# A nanobody against thiosulfate sulfurtransferase

Target, thiosulfate sulfurtransferase from Halalkalibacter wakoensis: MIGEKDIVIFDVRSPEEYKGEKILAKRGGHIPSAVNLEWNRVLEKEIPIYKPAEEIDLLLKKAGVTRDKRVVVYCHKAMRASHMYVTLRLMGFENLTVYEGSWIEWGNDPHTPVTNPS

Starting nanobody (VHH): QVQLVESGGGLAKPGGSLRLSCVATGTIENIILRGWYRQAPGKDRELVAEINIYGYIFYADSVKGRFTISRDDAKNAVYLQMSDLKSEDTAVYYCNIMILIYERGGFGFYDYWGQGTRVTVSS

Predicted complex (target, then binder):
Amino acid sequence: MIGEKDIVIFDVRSPEEYKGEKILAKRGGHIPSAVNLEWNRVLEKEIPIYKPAEEIDLLLKKAGVTRDKRVVVYCHKAMRASHMYVTLRLMGFENLTVYEGSWIEWGNDPHTPVTNPS
Amino acid sequence: QVQLVESGGGLAKPGGSLRLSCVATGTIENIILRGWYRQAPGKDRELVAEINIYGYIFYADSVKGRFTISRDDAKNAVYLQMSDLKSEDTAVYYCNIMILIYERGGFGFYDYWGQGTRVTVSS
């Protein structure tokens, strides 16, 4: 799955977690080839409601998340990922999966590959 | 607390029409999905139609072209216009909404259901 052109691995943790600046498992960073958009970027800042669909679509496209790809969503413990999964369903994405193990599993396994930009 | 009240059910002849209404009351924010389900005697509840916060609509194959779902955000309402009714449409129809609530420490998805409105289609 990592690096496949028709699959996008979608990390919905904070940019600091993604970059390895905030480390919440034995290792920091992200799954190789993963793109990042924090889960709550789809919400308005002052009140927790969804942004307009067009604005969310632009955020997703800018992050590299498009409907022609199989989208695999993860976060730290799958909670934030489930929110983004529902968001993507509301936006009409069909080929979706949550990696339930998320970073708590991947980052604590010494044998999985990691990208750590920090 | 959220309460859902359906209305508009009743008796119809084959080929007839009915319009179901559902109004949600209580402290309601962030309704992300609204839908109609039905349950015939001895059968499982099945999804009939749903409309989401962005206006995307799904219909079960058995009702496509005959039923139309719509919503009124100001009233927290969802409607089902049923046309060309068939005996197979006889069921109790349930309104459903899904609400997304944000709390300290996270969020939750909550389904709320109405008590149902009976639709009977018979010659």

The site combines target helices, carrying Trp39, His83, Val86, Leu90 and Met91, with a loop that includes Leu43 and Pro48 to Pro52. The binder's CDR1 lies along that loop, CDR2 sits around target Leu90, and CDR3 surrounds target His83. Numbering runs sequentially along each chain and follows no antibody scheme.

All structures and binding effects here are model predictions, so experiments might show something different.

## CDR3 at target His83 and CDR1 along the loop

Provided Y102E and F107Y are present, the binder's hold on the target is predicted to loosen greatly. In the parent, these CDR3 rings both rest against target Trp39 and His83, and Tyr102 hydrogen-bonds to His83. The variant cannot be placed reliably. A charged glutamate probably suits this largely nonpolar patch poorly, though the added hydroxyl at 107 may also matter.

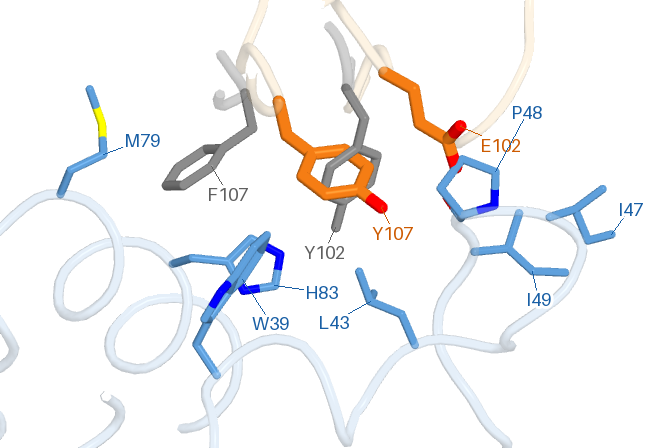
Y102E and F107Y overlaid on the parent's pose, with old side chains gray, new ones orange, and target residues including Trp39 and His83 blue. Only one of the repeated predictions is pictured each time, with dashes for its possible hydrogen bonds; the description keeps to bonds found in a majority of the models.

I32L with F107L is expected to make the nanobody bind far worse. Binder Ile32 in CDR1 normally meets target Tyr50 and Leu90, while binder Phe107 meets target Trp39, Met79 and His83. No dependable binding geometry emerges. Both substitutions remain hydrophobic, which suggests that shape matters too.

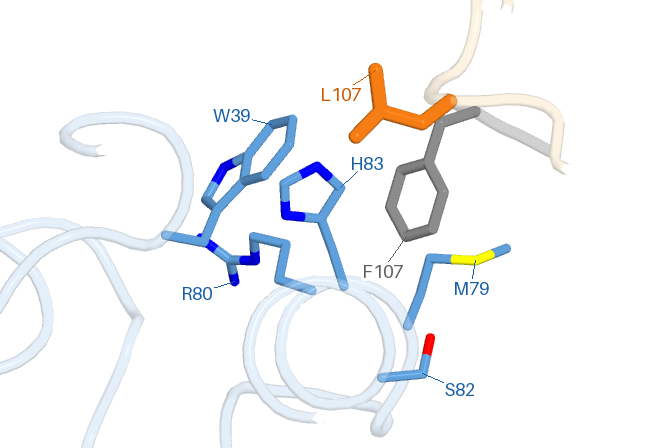
F107L on the parent's pose, beside target Trp39, Met79 and His83.

In the N30F and F107L variant, predicted recognition of the target is far poorer than in the parent, and the placement is uncertain. Phenylalanine cannot reproduce the side-chain hydrogen bond from CDR1 Asn30 to the backbone of target Pro48. F107L is shared with the previous variant, making it a suspect without isolating it.

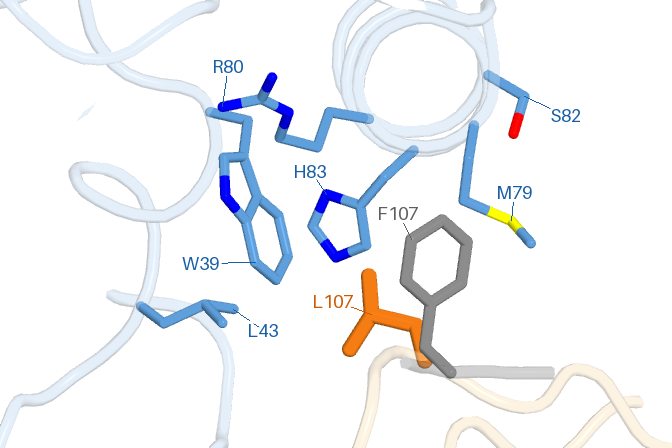
F107L superimposed on the parent's pose, near target Trp39, Leu43 and His83.

Against the target, N30Q with F109P makes for a better predicted binder. Binder Gln30 keeps the contact with target Ile49, and its hydrogen bond goes to the backbone of Tyr50 instead of Pro48. In CDR3, Pro109 gives up the phenylalanine's contact with target Val86. The longer amide may fit the target loop better, or proline may steady CDR3. Both substitutions pass into the new parent.

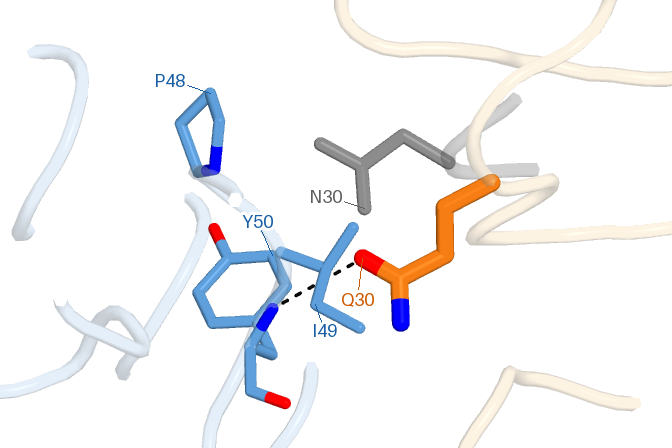
N30Q beside target Pro48, Ile49 and Tyr50.

With I32M and F107V present, the modelled hold loosens sharply, leaving no trustworthy pose. In this parent, binder Phe107 lies against target Ser82 and His83. Valine may be too short to reach them, and flexible methionine may fit target Tyr50 and Leu90 less snugly than isoleucine.

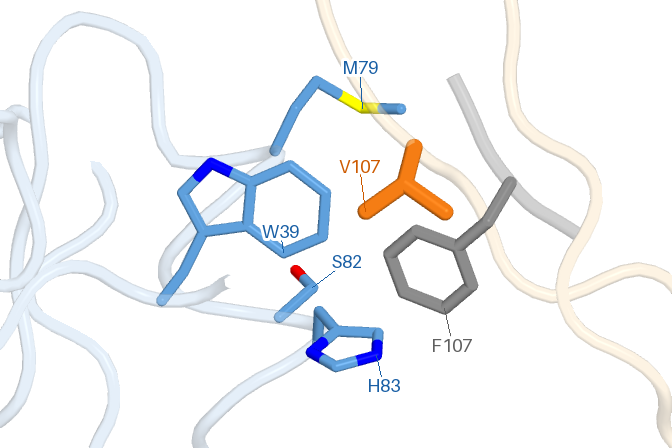
F107V with target Trp39, Met79, Ser82 and His83.

Together, I32W, I53V and F107Y make the nanobody bind far worse in the prediction, and its position is unresolved. Binder Ile32 and CDR2 Ile53 both touch target Leu90 in the parent. Tryptophan could crowd that patch while valine underfills it, and the ring beside target His83 changes as well.

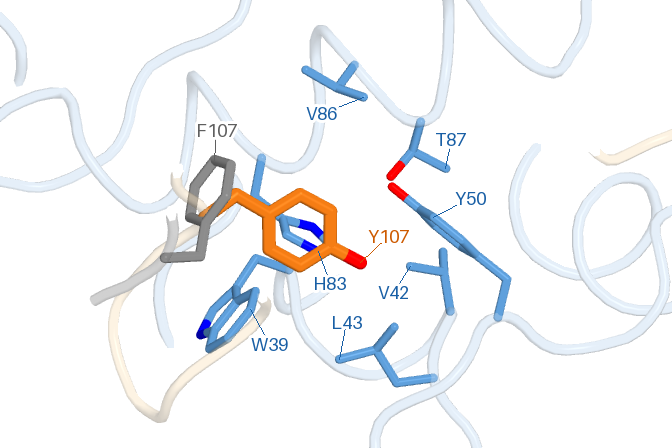
F107Y laid onto the parent's pose, near target Trp39, Tyr50 and His83.

In the Y102S and F107L variant, computed recognition is far poorer than in the parent. Binder Ser102 only grazes target Pro48, losing the tyrosine's contact with Leu43 and hydrogen bond to His83. Binder Leu107 sits at target Pro48, away from Ser82 and His83. The smaller side chains apparently cannot hold this part of CDR3 against the helix.

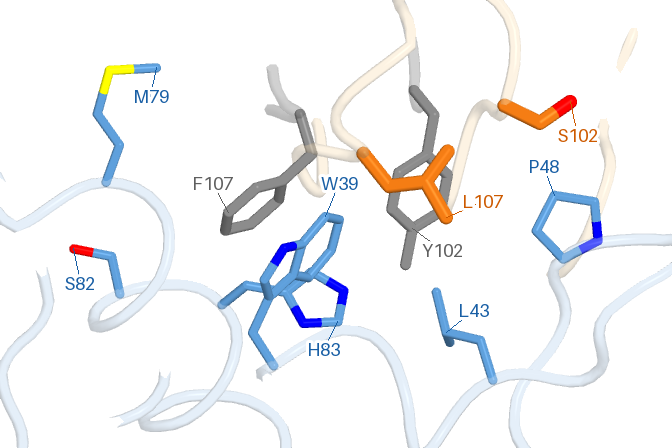
Y102S and F107L among target Leu43, Pro48, Ser82 and His83.

## CDR2 beside target Met91

Y54Q with Y56S makes for a far worse predicted binder, with no reliable docking arrangement. The parent's Tyr54 hydrogen-bonds to the backbone of target Lys51 and nestles against Ala53, Leu90 and Met91. Binder Tyr56 also touches Met91. Two smaller polar side chains probably leave this nonpolar surface poorly covered.

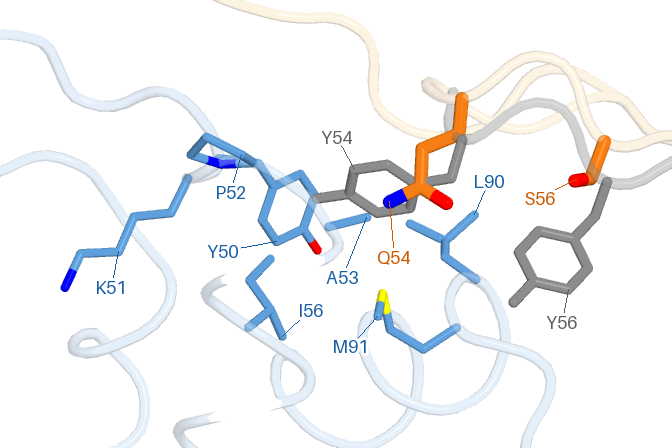
Y54Q and Y56S near target Lys51, Ala53, Leu90 and Met91.

Provided E29I and Y56R are present, the hold is predicted to tighten. Binder Arg56 contacts target Gly92, whereas the tyrosine met Met91. In CDR1, Ile29 brushes target Ile47 and Ile49, where glutamate only brushed Ile49. Removing a charge near those isoleucines may help, but such modest contacts do not clearly explain the gain. This variant becomes the parent.

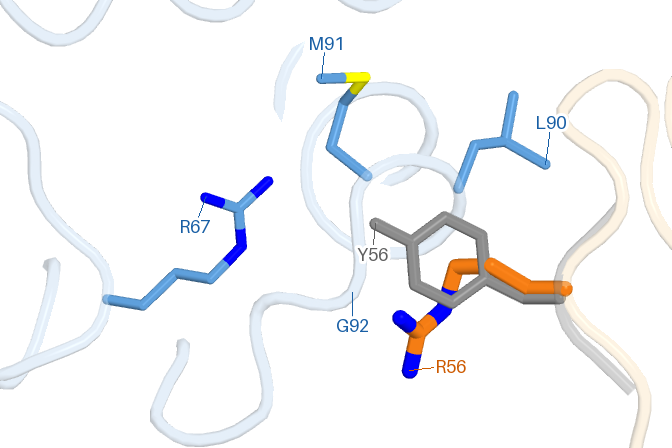
Y56R with target Arg67, Leu90, Met91 and Gly92.

## The surface between target Tyr50 and His83

I32L with F107Y is expected to make the nanobody bind worse. Binder Leu32 retains target Tyr50 and Leu90, but position 107 shifts from target His83 to Pro48. Binder Tyr102 loses target Leu43 and Pro48, while binder Pro109 picks up His83. This CDR3 rearrangement seems the likelier cause.

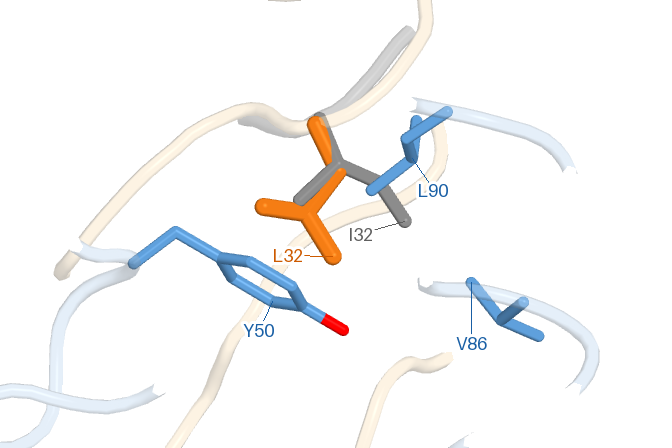
I32L beside target Tyr50, Val86 and Leu90.

In the I53L, L100F and G106Y variant, predicted recognition improves over the parent. In CDR3, Leu100 met only target Tyr50, whereas Phe100 also reaches His83 and Val86. Binder Leu53 keeps target Tyr50 and adds Leu90, and binder Phe107 gains target Arg80. CDR3 Tyr106, like the glycine before it, merely skims target Met79. Fuller hydrophobic packing plausibly explains the gain, and all three substitutions carry forward.

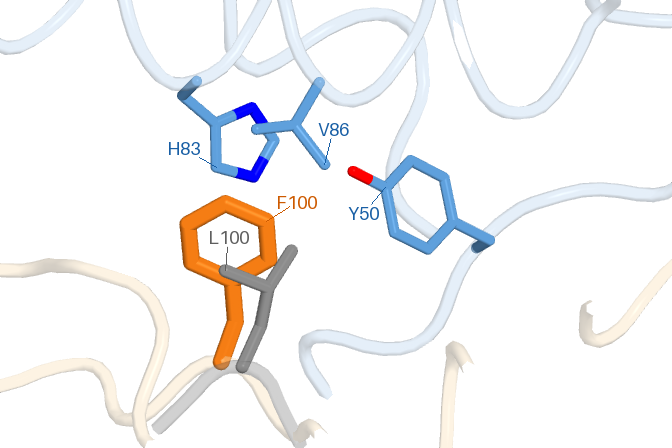
L100F among target Tyr50, His83 and Val86.

## CDR2 around target Leu90 and Gly92

I32W, Y54I and R56Y make for a far worse binder in the model, with no settled placement. Isoleucine lacks both the hydroxyl that binder Tyr54 can offer the target Lys51 backbone and the ring that covers Pro52, Ala53, Leu90 and Met91. Binder Trp32 may also crowd target Tyr50 and Leu90. Earlier parents carry Tyr56, so that reversion is a less likely explanation.

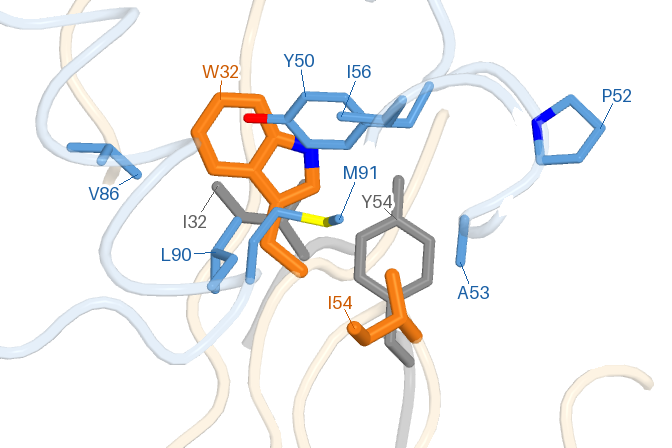
Y54I and I32W near target Tyr50, Pro52, Leu90 and Met91.

With N52V, Y54E and G105A present, the predicted hold loosens greatly and the pose is uncertain. Valine cannot supply binder Asn52's side-chain hydrogen bond to the target Leu90 backbone, and Glu54 would bring charge to a nonpolar patch. These probably outweigh the change at CDR3 Gly105, which has only a glancing contact with target Met79.

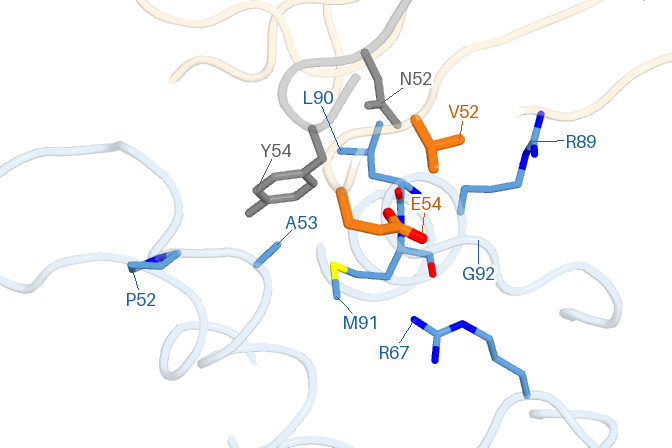
Y54E and N52V beside target Pro52, Ala53, Leu90 and Met91.

L53Y, R56S and G105E are computed to make the nanobody bind worse. Binder Tyr53 keeps target Tyr50 but loses Leu90. Neither Ser56 nor Glu105 stays in touch with the target, so the Gly92 contact and the faint one with Met79 disappear. Thinner coverage around CDR2 may account for the decline.

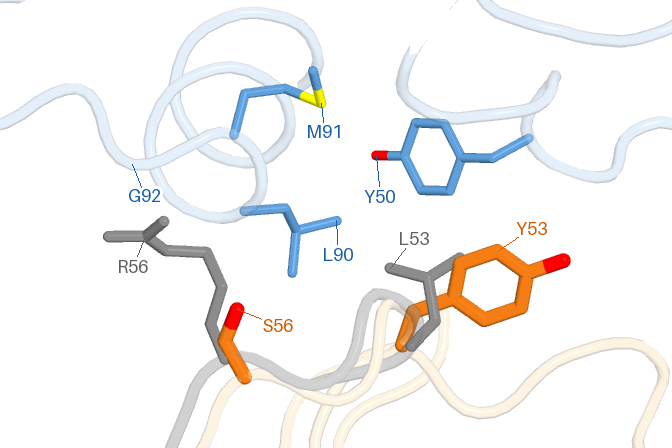
L53Y and R56S with target Tyr50, Leu90, Met91 and Gly92.

## CDR3 beside target Trp39

In the I32V and Y102N variant, predicted recognition is far poorer than in the parent. Binder Asn102 keeps none of the tyrosine's contacts with target Trp39, Leu43, Pro48 and His83, and the shorter Val32 loses target Leu90. Unchanged binder Phe107 also leaves target Met79, Arg80 and His83, suggesting that Tyr102 helps position the rest of its loop.

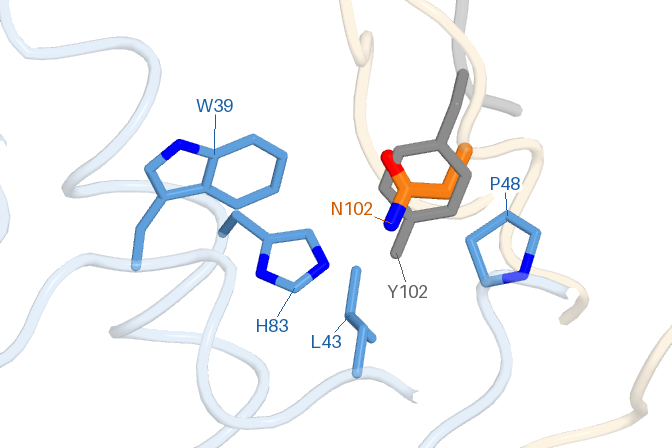
Y102N near target Trp39, Leu43, Pro48 and His83.

## The whole interface

The best design carries E29I, N30Q, I53L, Y56R, L100F, G106Y and F109P. It is predicted to bind far better than the starting nanobody, with moderate confidence in the modelled interface.

Final sequence: QVQLVESGGGLAKPGGSLRLSCVATGTIIQIILRGWYRQAPGKDRELVAEINLYGRIFYADSVKGRFTISRDDAKNAVYLQMSDLKSEDTAVYYCNIMIFIYERGYFGPYDYWGQGTRVTVSS

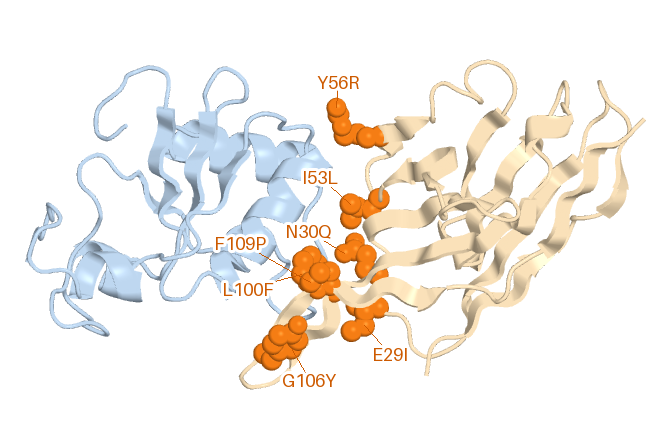
The final complex, with the target pale blue, the binder pale orange, and side chains that differ from the start as orange spheres.

The predictions favor a binder with aromatic side chains around target His83: Phe100 bridging to Tyr50 and Val86, Tyr102 supplying a ring and a hydrogen bond, and Phe107 reaching Trp39 and Met79. Binder Tyr54 likewise combines packing and hydrogen bonding near target Lys51 and Met91. Between these patches, target Tyr50 and Leu90 suit the binder's aliphatic Ile32 and Leu53. Amides at binder positions 30 and 52 engage the target backbone, while peripheral positions 29, 56, 106 and 109 accept some change.

The predictions disfavor small or charged replacements for binder Tyr102, loss of the Tyr54 ring, and even conservative changes to Phe107. Every variant altering binder Ile32 also fares worse, but each changes one of those aromatics too. Because the substitutions always come in groups, these preferences for single positions remain inferences.